Target, a single-stranded DNA-binding protein from Acetobacter (possibly one domain of it): MPSVHVLTGHIGKNPEVHTFESGKQKASFSVAVNAGYMKDGEWQDETDWHDVVTFSPELIEKLTANPVKGRLVQVTGPLKPRKYTKQGESSPRTSWETIAFSRASVVFLGGKNTENDGGDNAG

Starting nanobody, numbered sequentially like the target: QVQLVESGGGSVQAGGSLRLSCAASGYTFDTGDYAWFRQAPGKGDERVAVILLVLGRTNYADSVKGRFTISQDNAKNTVYLQMNSLKPEDTALYYCASKEATPSSRSYSNWGQGTQVTVSS

Here is the predicted structure of the unmutated complex.
């Protein structure tokens, strides 16, 4: 059984889309998750950011049809490490990404919208 | 990266008000969270207010609740701190900071140089 990562939060920026020479696409975005905690009797609001990546054409179409910045979403998919080498460095770094495999892997949740909203919740 | 420039500091008598501005600029503008910190002489830094731009939340230190208000103007890429009912203990260097919207950014990575606020009795 693969691992499952479920996160609920707000999309930080509209997705970045990369198109490979083959014509296949990758979209990436970040999700802000509330990570508040108590410190010395005072509540501390904090944001935990999570990266999400998809290669699904159907999901990319859903994410790019309208602006999605600020939309409340639930994302479901495995958490995967990716190794990369930052320009100017000789050692690889690891980043952690939630992989959204299908149109259903990202669900827009109802309620108030802090940004313009495309209104598509049917998927 | 993001550059932060504060303004609006100065001297004021106790009970007065000031409004600080933190203007953000840079090659890539991307803001997750903005905060105001202050440092009084001989004391450590205190985070007095934070605004989570994407989550739409604000939070205040108990010492300033009800007197200070953090807000934003997205068209001007500016975060404000409205300080009312100022007290002599509010005297400090006030500076803003930002945390980028990425998983690798666990602490404030951009800091302003600060603006002095002096509250006299």
């Amino acid at each position: 059984m693969p691992s499952v990562h479920v996160l609920t939060g707000h999309i930080g920026k509209n997705p970045e889309v990369h198109t490979f020479e083959s014509g296949k696409q990758k979209a990436s975005f970040s999700v802000a998750v509330n990570a508040g905690y108590m410190k010395d009797g005072e509540w501390q609001d904090e944001t935990d950011w999570h990266d999400v990546v998809t290669f699904s054409p159907e999901l990319i179409e859903k994410l790019t049809a309208n602006p999605v910045k600020g939309r409340l979403v639930q994302v479901t998919g495995p958490l995967k490490p990716r190794k990369y080498t930052k320009q100017g460095e000789s050692s690889p770094r690891t980043s952690w990404e939630t992989i959204a495999f299908s149109r259903a892997s990202v669900v827009f949740l109802g309620g108030k919208n802090t940004e313009n909203d495309g209104g598509d919740n049917a998927g | 990266q993001v550059q932060l420039v504060e303004s609006g500091g100065g001297s004021v008598q106790a009970g007065g008000s000031l409004r600080l501005s933190c203007a953000a600029s840079g090659y890539t503008f991307d803001t997750g969270d903005y905060a105001w910190f202050r440092q009084a002489p001989g004391k450590g830094d205190e985070r007095v207010a934070v605004i989570l731009l994407v989550l739409g939340r604000t939070n205040y230190a108990d010492s300033v609740k009800g007197r200070f208000t953090i807000s934003q103007d997205n068209a001007k890429n500016t975060v404000y701190l409205q300080m009312n009912s100022l007290k002599p203990e509010d005297t400090a260097l006030y500076y803003c900071a930002s945390k980028e919207a990425t998983p690798s950014s666990r602490s404030y990575s951009n800091w302003g140089q600060g603006t002095q606020v002096t509250v006299s009795s």

The site centers on target residues E42 to D51, an acidic stretch that includes the aromatic W49, together with neighboring strand residues such as H10, A32 and N34. Initially, the binder's CDR2 packs against these neighbors and target D45 and E46, while its CDR3 lies over W49 and forms salt bridges to E46 and D48. All structures and effects on binding are computed, and none has been tested experimentally. Each step mutates the template, the best design so far.

## Step 1: T31D and T102R

Together, T31D in CDR1 and T102R in CDR3 are predicted to improve binding. Binder T31 has no steady contact, whereas D31 packs on target K13 and hydrogen-bonds to its backbone. Binder T102 only grazes target W49, whereas R102 forms a salt bridge with E16 and packs on S30. Both new charges suit their neighbors, but their contributions cannot be separated. Although binder P103 loses packing, the double mutant becomes the template.

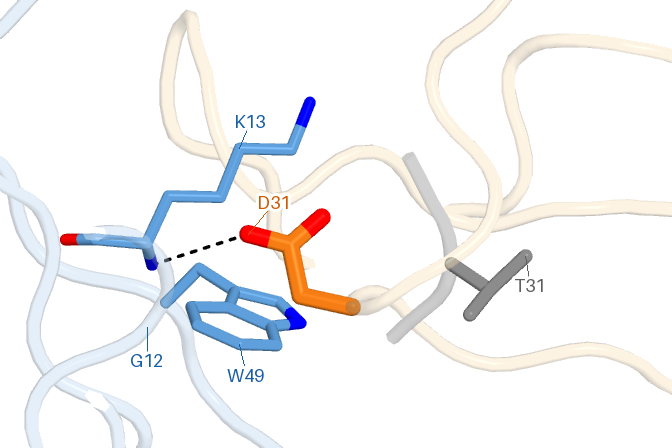
T31D near target G12, K13 and W49, with the old side chain in gray, the new one in orange and target residues in blue. The close-ups each come from a single predicted structure, whose polar contacts are dashed; the text counts only contacts that most of the models share.

## Step 2: K99V

K99V in CDR3 is predicted to weaken binding sharply. The lysine forms a salt bridge with target E46, hydrogen-bonds to the T47 backbone and packs on W49. Valine has neither the charge nor the reach for this role, which probably explains why the variant has no reliable modeled pose. K99 stays.

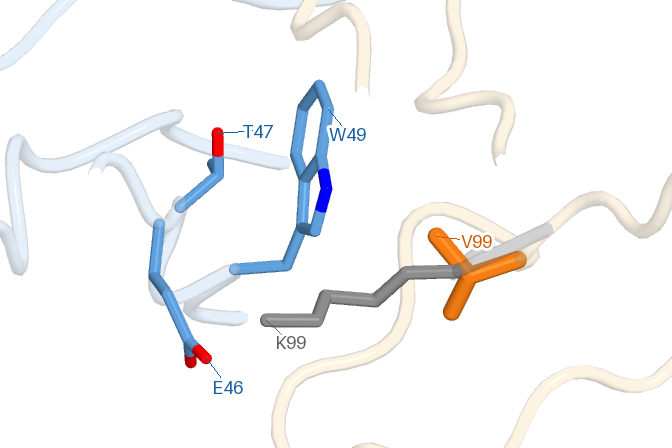
K99V with target E46, T47 and W49.

## Step 3: Y108N

A large loss is predicted for Y108N in CDR3. The tyrosine makes only marginal contact with target E46, yet the variant cannot be placed with confidence. The contacts do not explain this, though the ring may support the shape of CDR3. Y108 is kept.

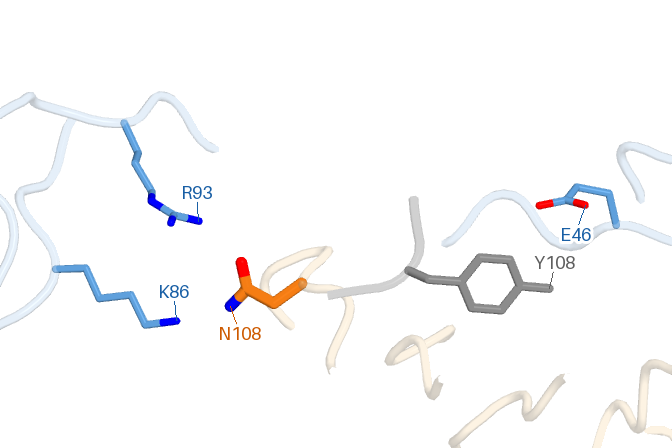
Y108N, overlaid on the template's pose, with target E46, K86 and R93.

## Step 4: D33L

D33L in CDR1 is expected to hurt considerably. The aspartate hydrogen-bonds to target T47 and packs against it. Leucine cannot make that bond, and no dependable pose emerges, suggesting a need for a small polar group here. The template retains D33.

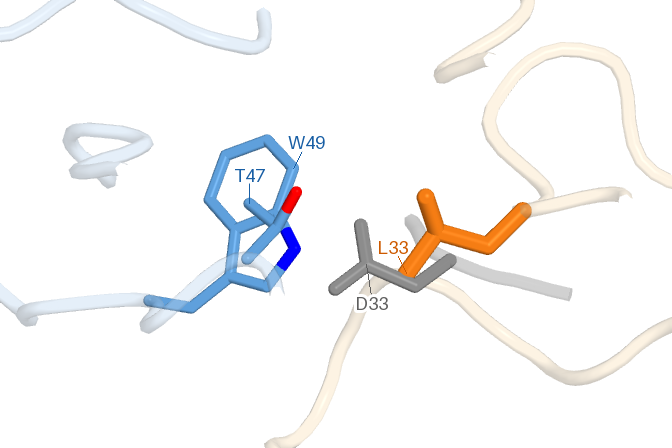
D33L beside target T47 and W49.

## Step 5: P103H

With P103H in CDR3, the nanobody is predicted to bind more tightly. The proline only brushes target D51 and Y84, while the histidine packs on Y84 and its backbone hydrogen-bonds to D51. Replacing proline frees a backbone NH and may let the loop settle. Binder S104 also gains a hydrogen bond to the target W96 backbone, and binder S105 packs on W49. Despite weakened CDR1 contact with target K13, H103 is carried forward.

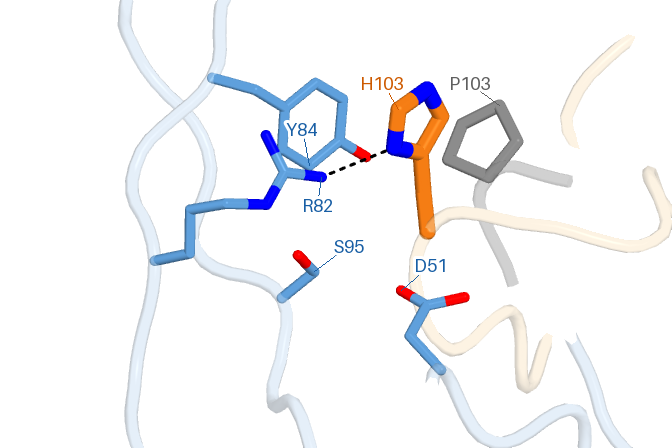
P103H among target D51, R82, Y84 and S95.

## Step 6: A101P

A101P in CDR3 is predicted to impair binding. Like alanine, proline packs on target W49 and keeps a backbone hydrogen bond to S30. However, binder S105 loses its packing on W49, so the rigid ring may disturb the loop farther along. A101 remains.

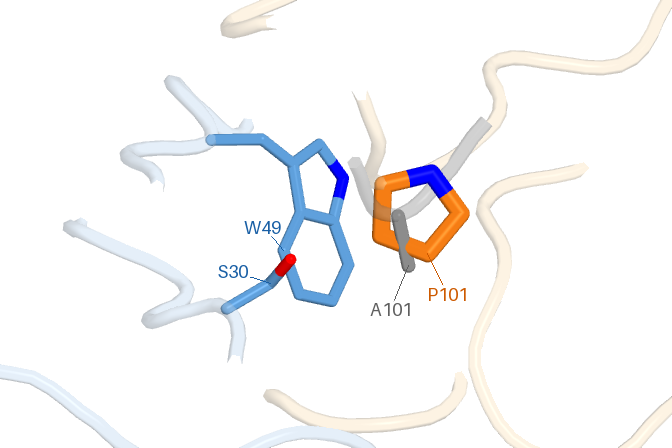
A101P next to target S30 and W49.

## Step 7: L53N

L53N in CDR2 leaves predicted binding about the same. Neither residue contacts the target steadily, which fits the neutral result. Binder N59 trades hydrogen bonds to the backbone of target W43 and D45 for one to the D45 side chain. The mutation is not adopted.

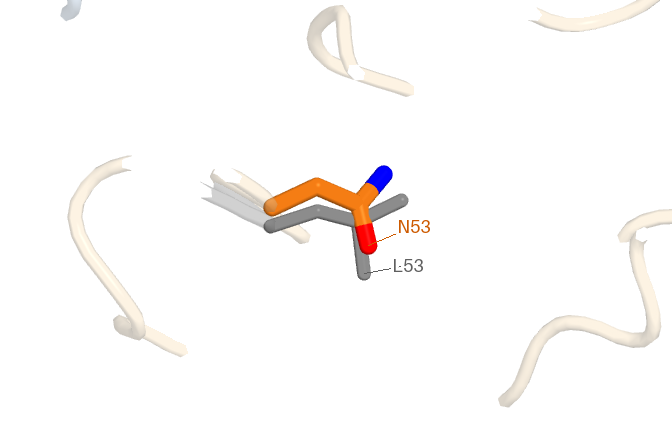
L53N, with no target residue close enough to be drawn.

## Step 8: H103M

The CDR3 mutation H103M gives a predicted loss. Histidine's packing on target Y84 and backbone bond to D51 give way to glancing contacts with those residues and W49. Binder S105 also loses its packing on W49. Methionine has a backbone NH too, so histidine's advantage probably depends on its ring as well. H103 stays.

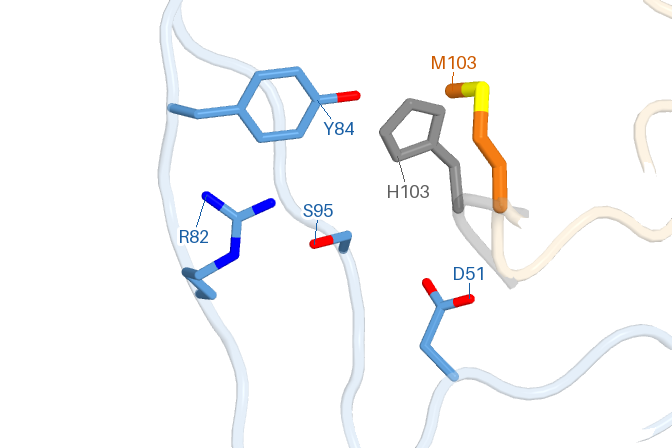
H103M with target D51, R82, Y84 and S95.

## Step 9: G32M

The G32M variant, altered in CDR1, is predicted to bind far more weakly. The glycine lies just within reach of target W49, and methionine yields no credible pose. There may be no room for a large side chain, or the loop may need glycine's flexibility. G32 is retained.

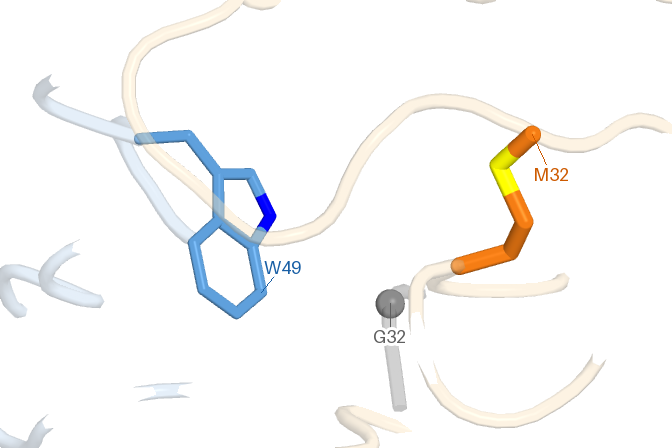
G32M, overlaid on the template's pose, near target W49.

## Step 10: L52N

Little change in binding is predicted for L52N in CDR2. Leucine packs on target D45 and E46, whereas asparagine only skims A32, T47 and W49. Binder V54 loses packing on target H10, A32 and W49 but gains K69, and CDR1 regains contact with target K13. These shifts may cancel out. The template keeps L52.

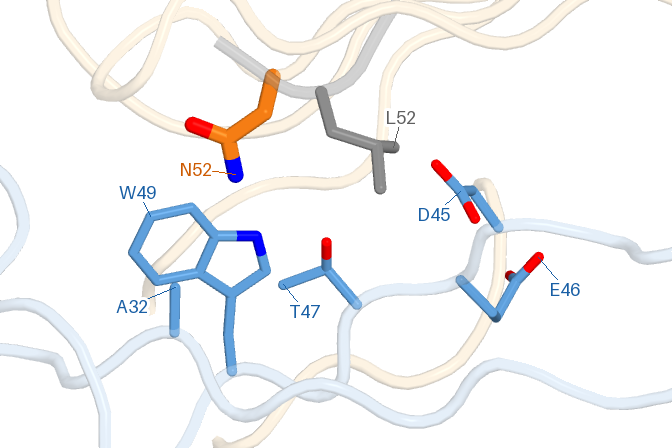
L52N amid target A32, D45, E46, T47 and W49.

## Step 11: V50Y

V50Y in CDR2 is predicted to strengthen binding. Valine hardly reaches target D45, but the longer tyrosine packs on it and hydrogen-bonds to T47. Binder D33 switches its hydrogen bond from target T47 to W49. Binder L52 moves from the acidic D45 and E46 onto target A32 and W49, which seem better partners for a hydrophobic side chain. Y50 joins the template.

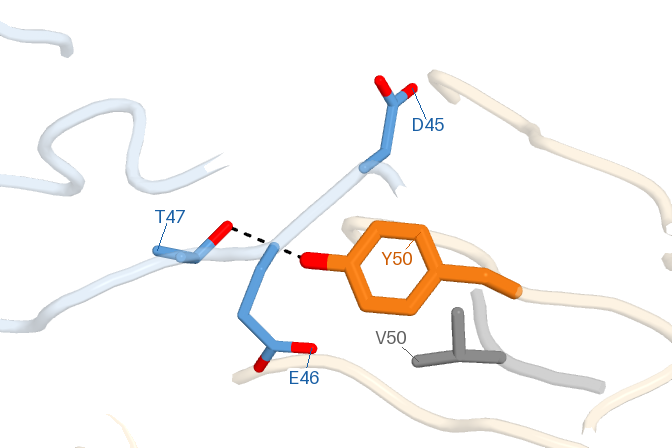
V50Y with target D45, E46 and T47.

## Step 12: D33Y and S105T

Combining D33Y in CDR1 with S105T in CDR3 produces a large predicted loss. In the template, both residues hydrogen-bond to target W49, S105 doing so backbone to backbone. Tyrosine removes a like charge near target E46, yet the variant has no reliable pose. Its bulk is a plausible cause, given D33L, but threonine's added branch could also matter. Neither mutation is kept.

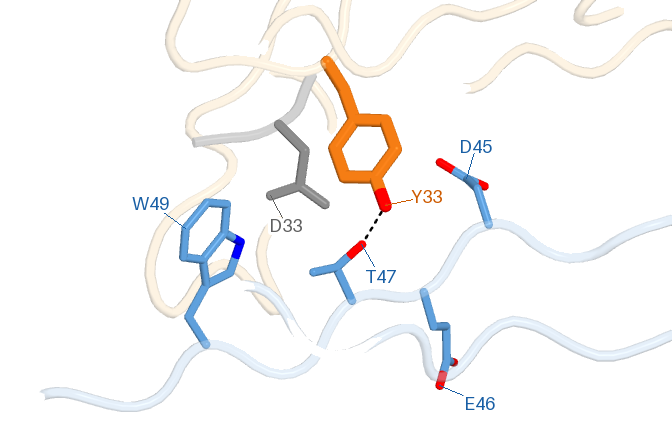
D33Y near target D45, E46, T47 and W49.

## Step 13: L52A and R106Y

L52A in CDR2 and R106Y in CDR3 are together expected to hurt severely. Alanine gives up leucine's packing on target A32 and W49 and only grazes T47. Tyrosine packs on target D48 and H50 but cannot replace arginine's salt bridge with D48. Either loss could be responsible, and the template is unchanged.

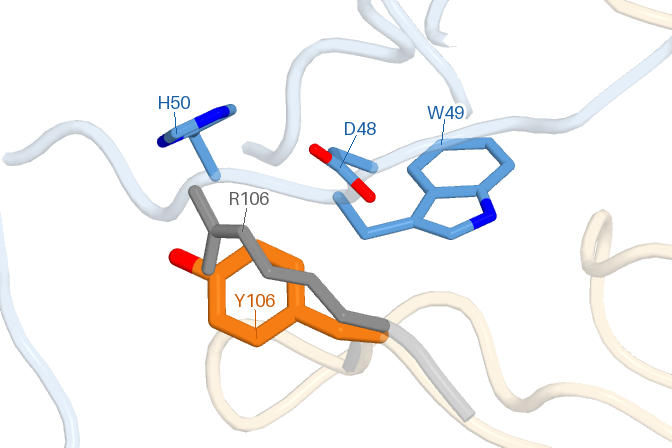
R106Y beside target D48, W49 and H50.

## Step 14: Y50V and H103S

Pairing the CDR2 reversion Y50V with H103S in CDR3 is predicted to impair binding greatly. The mutations remove the rings that pack on target D45 and Y84, along with tyrosine's bond to T47, and the pose becomes uncertain. The step 5 design holds a pose with V50 and differs only at position 103, which implicates serine in that uncertainty. Y50 and H103 both stay.

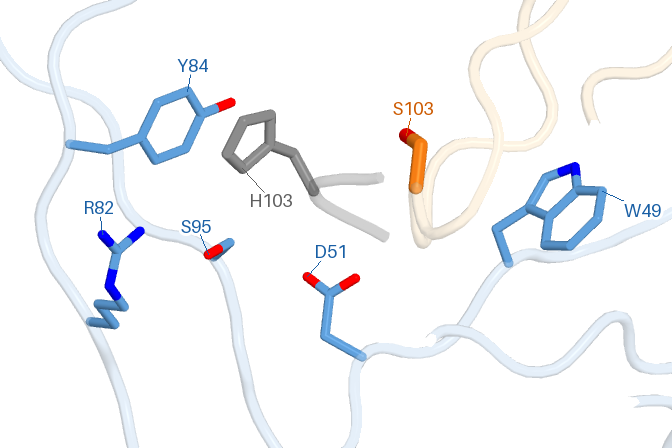
H103S, overlaid on the template's pose, with target W49, D51, R82, Y84 and S95.

## Step 15: G32F

G32F in CDR1 is predicted to weaken binding markedly. Glycine's light contact with target W49 is not converted into aromatic packing, and the variant cannot be positioned reliably. As with methionine, crowding or backbone strain is the likely reason. G32 remains.

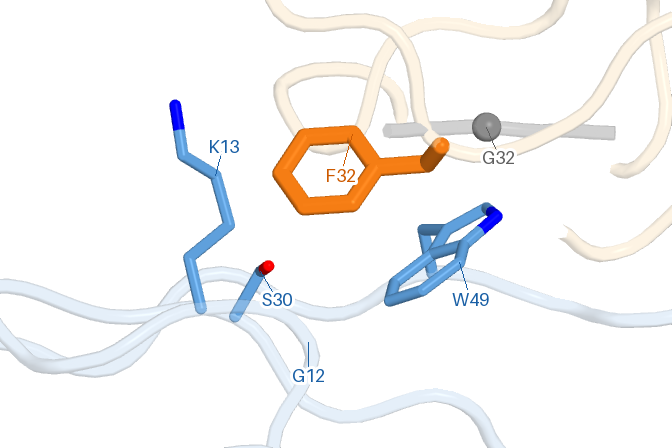
G32F near target G12, K13, S30 and W49.

## Step 16: T58L and A101F

With T58L in CDR2 and A101F in CDR3, the nanobody is predicted to bind more weakly. Binder position 58 stays at the fringe of target D45. Phenylalanine keeps alanine's contacts with target S30 and W49 and adds packing on K13 and S30. However, binder S105 loses its backbone bond to W49, and binder L52 leaves target A32. The ring may displace its neighbors, although its effect is not isolated. Both mutations are discarded.

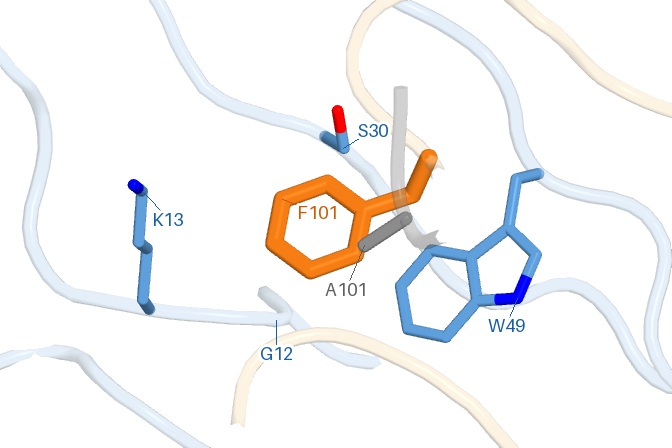
A101F with target G12, K13, S30 and W49.

## Final design

The best design is the step 11 template, carrying T31D, V50Y, T102R and P103H. It has a confidently modeled interface and is predicted to bind far more tightly than the starting nanobody.

Final sequence: QVQLVESGGGSVQAGGSLRLSCAASGYTFDDGDYAWFRQAPGKGDERVAYILLVLGRTNYADSVKGRFTISQDNAKNTVYLQMNSLKPEDTALYYCASKEARHSSRSYSNWGQGTQVTVSS

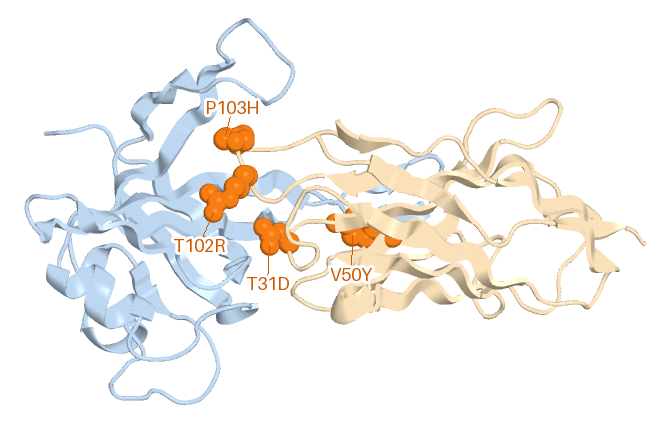
The final complex, with the target in pale blue, the binder in pale orange and side chains that differ from the start as orange spheres.

## What the target favors

The predictions favor long, positive side chains facing the target's acids: binder K99 at E46, R106 at D48 and R102 at E16. Of these, only K99 is tested alone. Binder R47 and R57 add salt bridges to target E46 and D45.

Rings with polar groups are favored at two binder positions: tyrosine at 50, reaching target D45 and T47, and histidine at 103, against target Y84. Around target W49, the models prefer small residues, namely binder G32, D33, A101 and S105, with L52 supplying hydrophobic packing.

The predictions argue against bulk at binder positions 32 and 33, proline at 101, methionine or serine at 103, and loss of the charge at 99. They also favor keeping binder Y108, whose sparse contact with the target understates its modeled importance.